Edits to a minibinder against ribosome maturation factor RimM

The target is ribosome maturation factor RimM from a Flavobacteriales bacterium.

Target sequence: MKVEDCFYFGKIGKPKGFKGEVNIIIDKDTPISPDSLNEIFILIGKKLVTYPLASFKISPKGNAIGKFEGMTSDVDVNRIKNLSIYLSKEILPALKDNEYYLHDLVGCVLIDKTFGKVGVINEVNNQTGQTILFVETQNDEIVIPFVDDFIIDINTSKKEVNLDLPKGIIDLNE

Starting binder sequence: MSSYFEYRGLRVVVFEYDNDDPRPIDVEKLIDKEEFYKLLDKALEELKENGNYAEMRHGGYRFFFLVRPKRKILIVIIRKR

Predicted structure:
Amino acid sequence: MKVEDCFYFGKIGKPKGFKGEVNIIIDKDTPISPDSLNEIFILIGKKLVTYPLASFKISPKGNAIGKFEGMTSDVDVNRIKNLSIYLSKEILPALKDNEYYLHDLVGCVLIDKTFGKVGVINEVNNQTGQTILFVETQNDEIVIPFVDDFIIDINTSKKEVNLDLPKGIIDLNE
Amino acid sequence: MSSYFEYRGLRVVVFEYDNDDPRPIDVEKLIDKEEFYKLLDKALEELKENGNYAEMRHGGYRFFFLVRPKRKILIVIIRKR
Repeated sequence: MKVEDCFYFGKIGKPKGFKGEVNIIIDKDTPISPDSLNEIFILIGKKLVTYPLASFKISPKGNAIGKFEGMTSDVDVNRIKNLSIYLSKEILPALKDNEYYLHDLVGCVLIDKTFGKVGVINEVNNQTGQTILFVETQNDEIVIPFVDDFIIDINTSKKEVNLDLPKGIIDLNE
Repeated sequence: MSSYFEYRGLRVVVFEYDNDDPRPIDVEKLIDKEEFYKLLDKALEELKENGNYAEMRHGGYRFFFLVRPKRKILIVIIRKR
């Protein structure tokens, strides 16, 4: 499974009990929260490895709990603890015309209302709880905070992201 | 003062989020300069051991640190509460 065909879902958490169940920490910005899953992909090194699920459930509090086929002990779960979980983009619902997934911003040209073409979005990071765009310019990477108030138009089909950035944001990176 | 400066070989970029509205900030308006440098040093020590991301609380603010070692960038995000 290629990473480009998947989206980030979350990470493997702590073991739950002694029989191979594990907490799954779902990213707050994940595109979907499915009720059931038959498999996940875990990033090991640079490769996505398929992990079939024997069970997957969401608790009433919203905590996700999974049990992997063939994992019956804490030792097996600890080998994958804190590793990143990906799901296939094939499970994503079709979007309406004015909707987008954050991961679809990668590869888009960032265009500012005042500055013009800024560069190409190479990475979207939301680990801080705030979405940050890393934008590749000719010889540099610049850091652009991304919030709804900046958005003029997003067209992932044309690979164009049009923003109205506050004046100081671009100047910071020069 | 700029929300961008060099510290220990890293380009430090600082944003404050006020009601989810990010802005460049003169960090000296929020925290004493010496106290801020102490937080940076603590964060950099933690980042050596725990990857590229760290969080701290100080003076009624939450501080989020994200390092990009290949580009030598440290992003600091400051939120009240």

All structures and changes in binding described here are computational predictions, not measurements.

1. Introducing S3M/Y4E into the binder greatly lowers its predicted affinity for the target. Originally, binder Y4 on strand 1 rests against target L172, which the loop residue S3 only grazes. The variant cannot be placed reliably on the target. Putting a charged glutamate beside a leucine is a plausible cause, but the edits are not separated. The starting binder remains the running best.

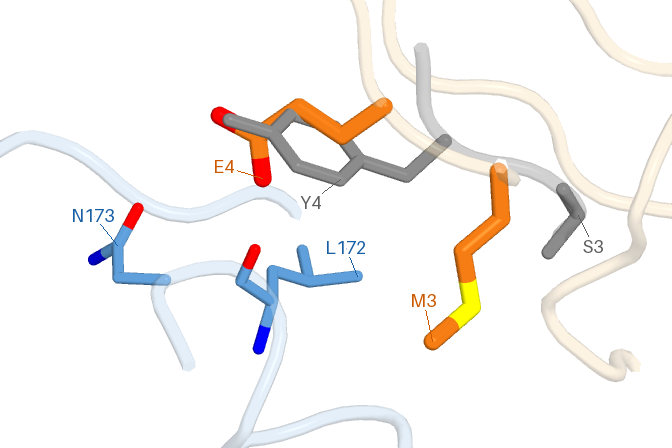
S3M/Y4E near target L172 and N173, with old side chains in gray, new ones in orange and target residues in blue. Only one of the repeated predictions is pictured each time, with dashes for its possible hydrogen bonds; the text follows the consensus of the predictions, so the two can differ.

2. Introduced into this binder, R11Y is a large setback for predicted binding. Binder R11, on strand 2, forms a salt bridge with target D140 and a hydrogen bond to the backbone of target E141. With tyrosine, no dependable binding mode emerges, leaving open whether the lost arginine or the added ring is responsible. The edit is dropped.

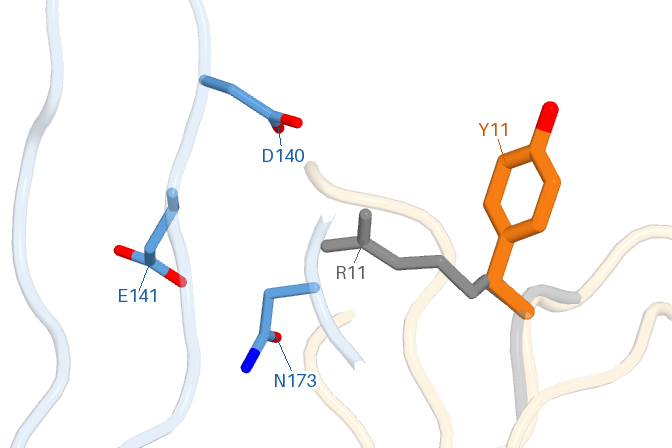
R11Y near target D140, E141 and N173, with the variant laid onto the earlier design's pose.

3. The computed consequence of F64A is a gain in binding. Both phenylalanine and alanine at this strand 5 position touch target T128. Elsewhere, binder N52 gains a hydrogen bond to target Q127 and binder E55 a salt bridge with target K11, while binder I77 loses contact with target Q130. Removing the ring may let this part of the sheet settle against the target's loop. This design becomes the running best.

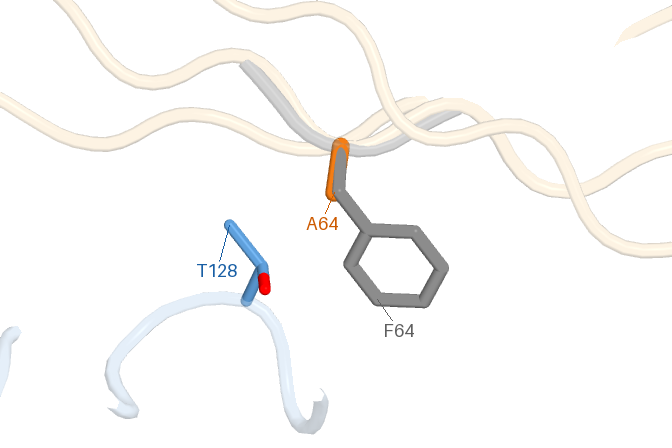
F64A beside target T128, with the old binder laid onto the new pose.

4. The Y53T variant is expected to bind less tightly than the running best. Binder Y53, on strand 4, lies against target Q127 and T128, whereas threonine reaches only Q127. The links from binder N52 to target Q127 and binder E55 to target K11 also disappear, suggesting that the larger side chain steadies this edge of the interface. Y53 is kept.

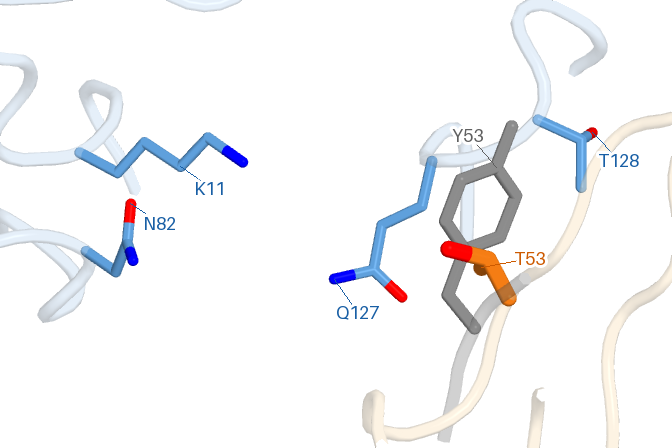
Y53T with target K11, Q127 and T128.

5. Following Y17R, the modelled complex is less stable. Arginine keeps the tyrosine's contact from strand 2 to target Q130 and adds a hydrogen bond to the backbone of target G129. Binder P22 and I77 also meet Q130, and binder Y53 bonds to the backbone of target Q127. These added contacts do not explain the loss. The running best is unchanged.

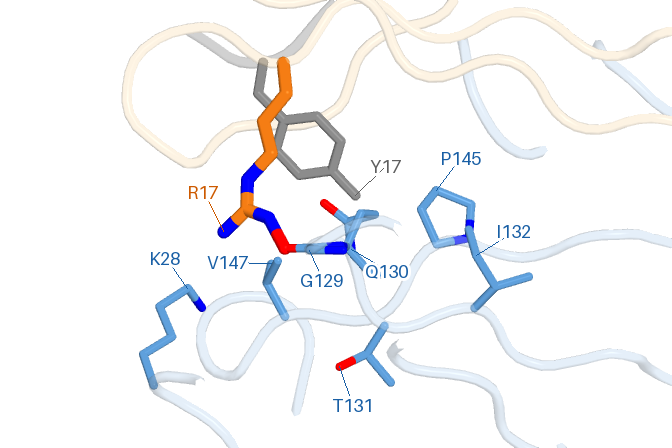
Y17R with target K28, G129 and Q130.

6. What F15W/P24Q does is sharply reduce predicted binding. On strand 2, binder F15 contacts target P145 and I169; tryptophan keeps P145 but exchanges I169 for I132 and V143. On strand 3, binder P24 sits against target G168, while glutamine finds no lasting partner. The hydrogen bond to target Q127 passes from binder N52 to Y53. Both edits plausibly loosen the hold on the target helix containing G168 and I169, and neither is kept.

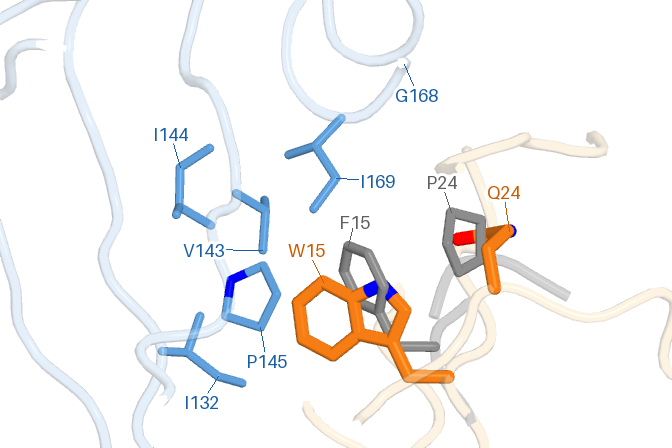
F15W/P24Q with target I132, V143, P145, G168 and I169.

7. Introducing Y17R/I75V raises the binder's predicted affinity. Binder R17 again contacts target Q130 and the G129 backbone, though it now lies near the like-charged target K28. On strand 6, valine retains the isoleucine's contacts with target F134 and V143. Binder P22 and I77 gain contact with target Q130, and binder R68 with target E123. Only I75V distinguishes this variant from design 5, so the shorter side chain makes the difference when R17 is present, perhaps by allowing a closer fit. Both edits enter the running best.

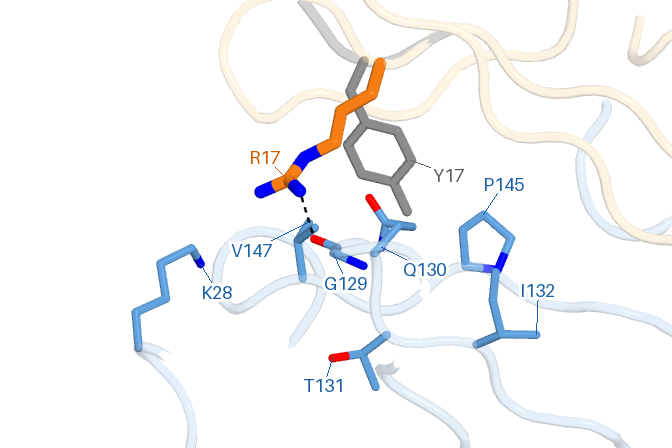
Y17R, one edit of this pair, with target K28, G129 and Q130.

8. Introduced alone, F15W is a setback for predicted binding. Binder F15 touches target V143, P145 and L172. Tryptophan keeps V143 and P145 and adds I132 and I144, but gives up L172. As in design 6, the larger ring trades a contact on the helix for contacts on the strands, suggesting that phenylalanine bridges the two better. F15 stays.

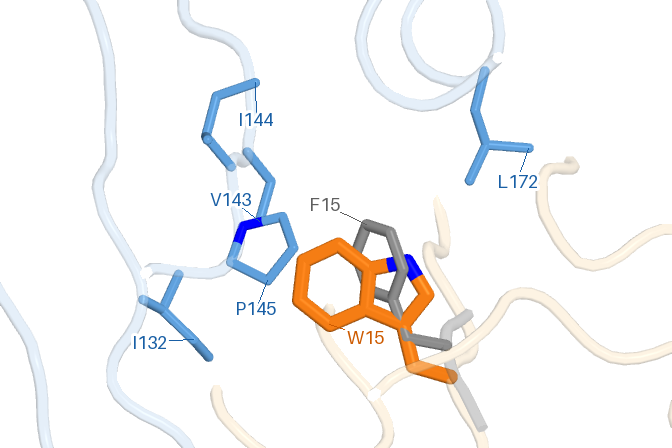
F15W with target I132, V143, I144, P145 and L172.

9. For R11K/F15W, the predicted result is a loss of binding. Binder K11 forms a salt bridge with target D140 in place of the arginine's hydrogen bond to the target E141 backbone. Binder W15 repeats the contacts of design 8, again missing target L172. The tryptophan alone could account for the loss, and the lysine does not rescue it. Neither edit is retained.

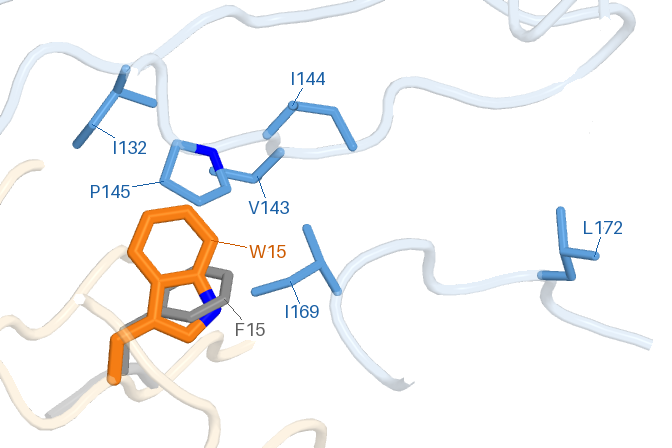
F15W, one edit of this pair, with target I132, V143, P145 and L172.

10. The V75I/I77S variant is expected to bind far less tightly than the running best. Binder V75 contacts target F134 and V143, and binder I77, also on strand 6, contacts target T128 and Q130. After the edits, the binder's position on the target is uncertain. This variant differs from design 5 only by I77S, so the small, polar serine probably does the additional harm by removing packing against the target's loop. Both edits are discarded.

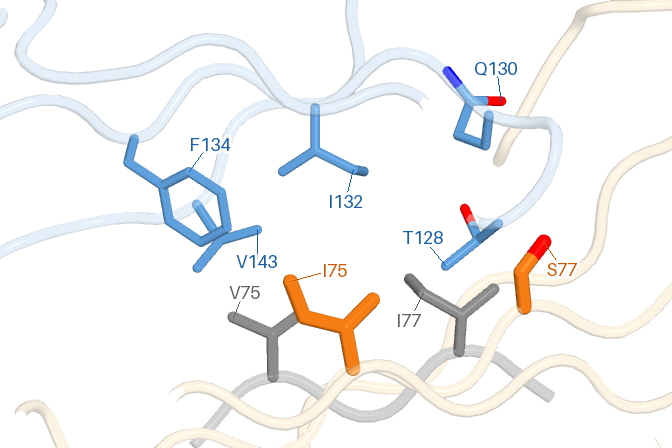
V75I/I77S with target T128, Q130, F134 and V143.

11. Following R71Y, the modelled complex is about equally stable. In a binder loop, R71 forms a salt bridge with target E136 and leans on target E141; tyrosine lies against D140 and E141 instead. Binder V13 loses contact with target V143, and binder R79 loses its hydrogen bond to the target T128 backbone. The salt bridge appears replaceable, possibly because the ring supplies packing. R71 is retained.

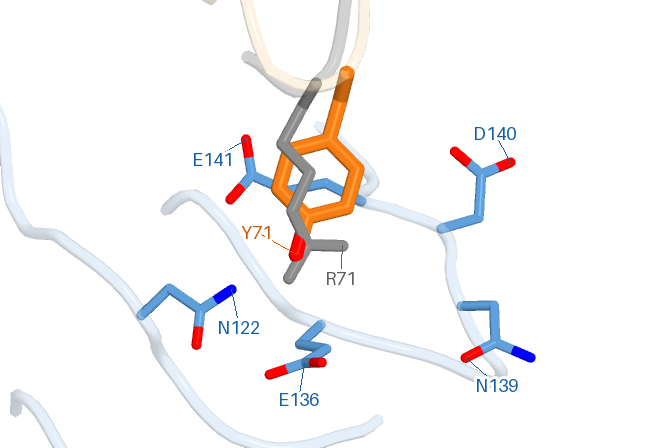
R71Y with target E136, D140 and E141.

12. R11N leaves predicted binding essentially as it was. The arginine's hydrogen bond to the target E141 backbone disappears, and asparagine makes no persistent contact. Arginine therefore seems dispensable here, which suggests that the aromatic ring is the problem in design 2, although that design has a different background. The running best is unchanged.

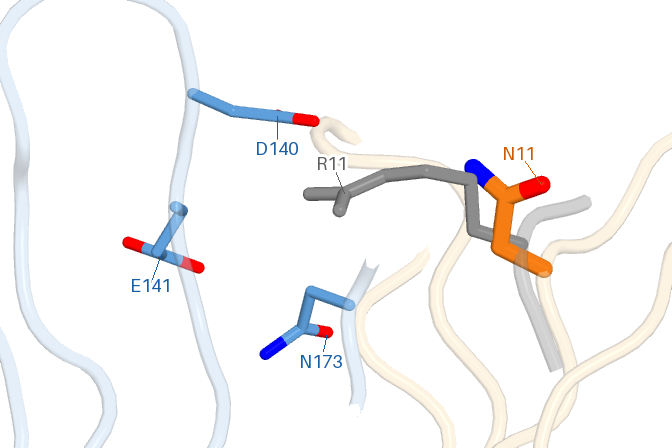
R11N with target D140, E141 and N173.

13. Introducing E55L lowers the binder's predicted affinity. Binder E55, on strand 4, now only brushes target K11, and leucine has no consistent target partner. The hydrogen bond from binder R79 to the target T128 backbone is also lost. These small changes explain little, though glutamate may offer a loose attraction to the lysine that leucine cannot. E55 is kept.

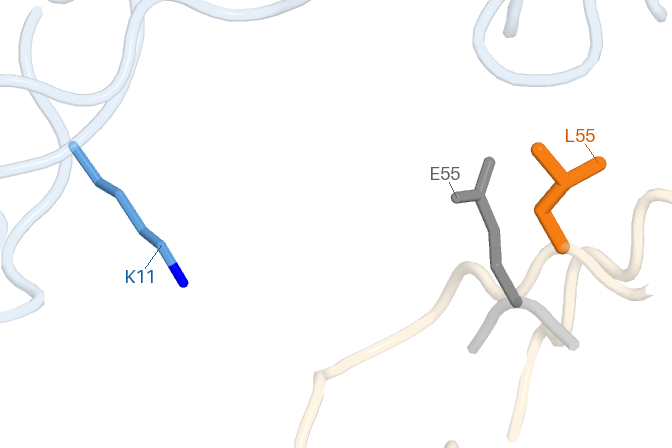
E55L near target K11.

14. Introduced together, R11W/I77V is a large setback for predicted binding. Binder W11 loses the hydrogen bond to the target E141 backbone without gaining a replacement, while binder V77 keeps the contacts with target T128 and Q130. Binder F15 gains target I132, and binder R79 loses its bond to target T128. An aromatic at position 11 echoes design 2 and shortening I77 echoes design 10, so either edit could be responsible. Neither is carried forward.

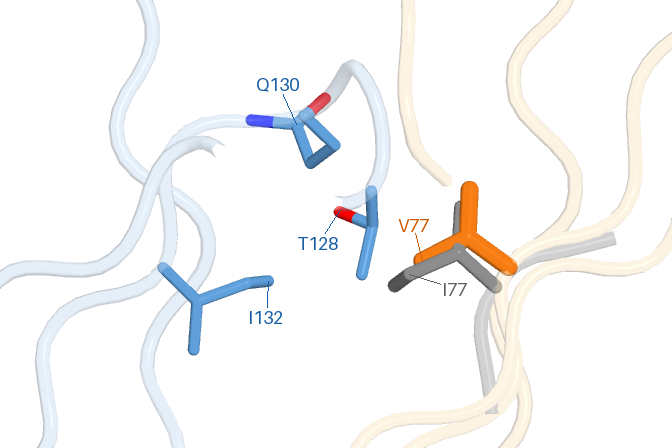
I77V, one edit of this pair, with target T128, Q130 and I132.

15. L66M makes no appreciable difference to computed binding. Binder L66, on strand 5, touches target N125, T128 and F134. Methionine keeps N125 and F134 but not T128, and binder I73 gains contact with F134. Either hydrophobic side chain seems able to cover this patch. L66 remains in the running best.

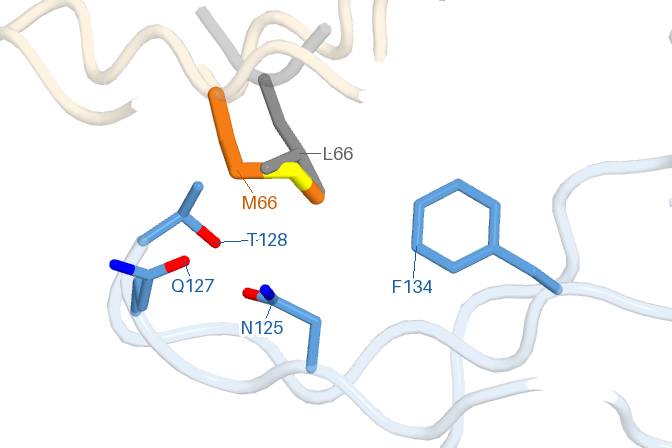
L66M with target N125, T128 and F134.

16. The R79P variant is expected to bind less tightly than the running best. Binder R79, on strand 6, hydrogen-bonds to the target T128 backbone, whereas proline stays out of regular contact. Design 11 loses that bond without evident cost, so proline's tendency to disrupt a strand may also contribute. The edit is dropped.

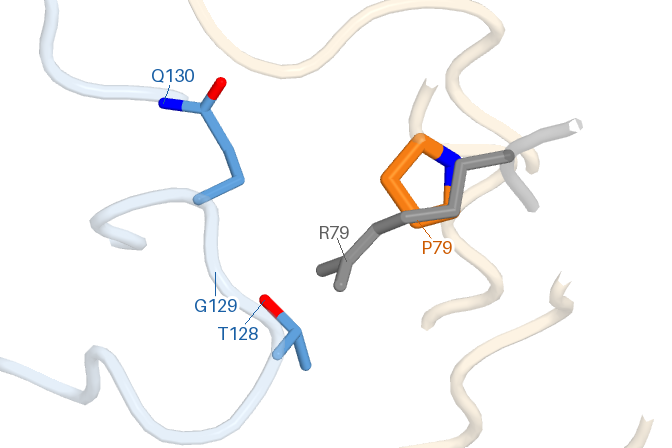
R79P with target T128, G129 and Q130.

17. Following Y4M, the modelled complex is more stable. Methionine, like tyrosine, rests against target L172, so the contacts alone do not explain the gain. A flexible, nonpolar side chain may fit the leucine better, in keeping with the poor result of the glutamate-containing design 1. This design becomes the running best.

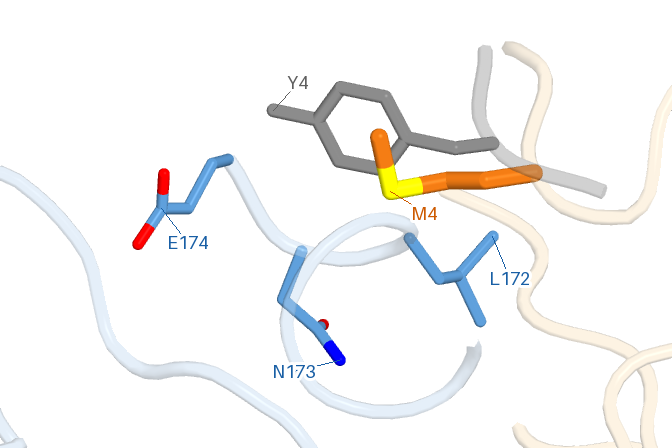
Y4M with target L172, N173 and E174.

The best design overall carries Y4M/Y17R/F64A/I75V. It is predicted to bind far better than the starting binder, and its interface is modelled with confidence.

Final binder sequence: MSSMFEYRGLRVVVFERDNDDPRPIDVEKLIDKEEFYKLLDKALEELKENGNYAEMRHGGYRFAFLVRPKRKILVVIIRKR

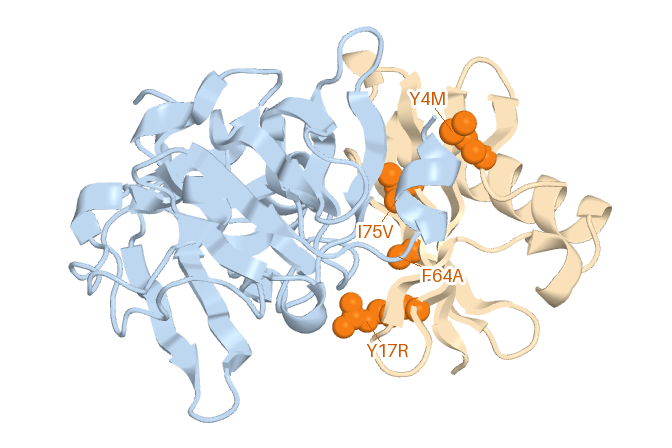
The whole final complex, with the target in pale blue, the binder in pale orange and side chains that differ from the start as orange spheres.

The predictions favor a binder whose sheet covers the target's hydrophobic strands and neighboring helices with closely fitted side chains. Binder M4, V13, F15 and P24 gather around target L172, with methionine preferred to tyrosine at position 4 and phenylalanine to tryptophan at 15. Binder P22 covers target P145, V147 and F150, while L66, I73 and V75 cover F134 and V143. Methionine serves about as well as leucine at 66. Valine is favored at 75 alongside R17, which is unfavorable without it.

Against the target loop from Q127 to Q130, the predictions favor a small residue at binder position 64, with tyrosine at 53, isoleucine at 77 and arginine at 79. Binder E55 is worth keeping near target K11. On the target's acidic edge, binder R68 pairs with E123 and E141, although its importance is untested, and the arginines at binder positions 11 and 71 appear replaceable by asparagine and tyrosine, respectively.

The predictions argue against aromatics at binder position 11, tryptophan at 15, threonine at 53, leucine at 55, serine at 77 and proline at 79. Glutamate at 4, glutamine at 24 and valine at 77 are also suspect, though each appears only together with another edit.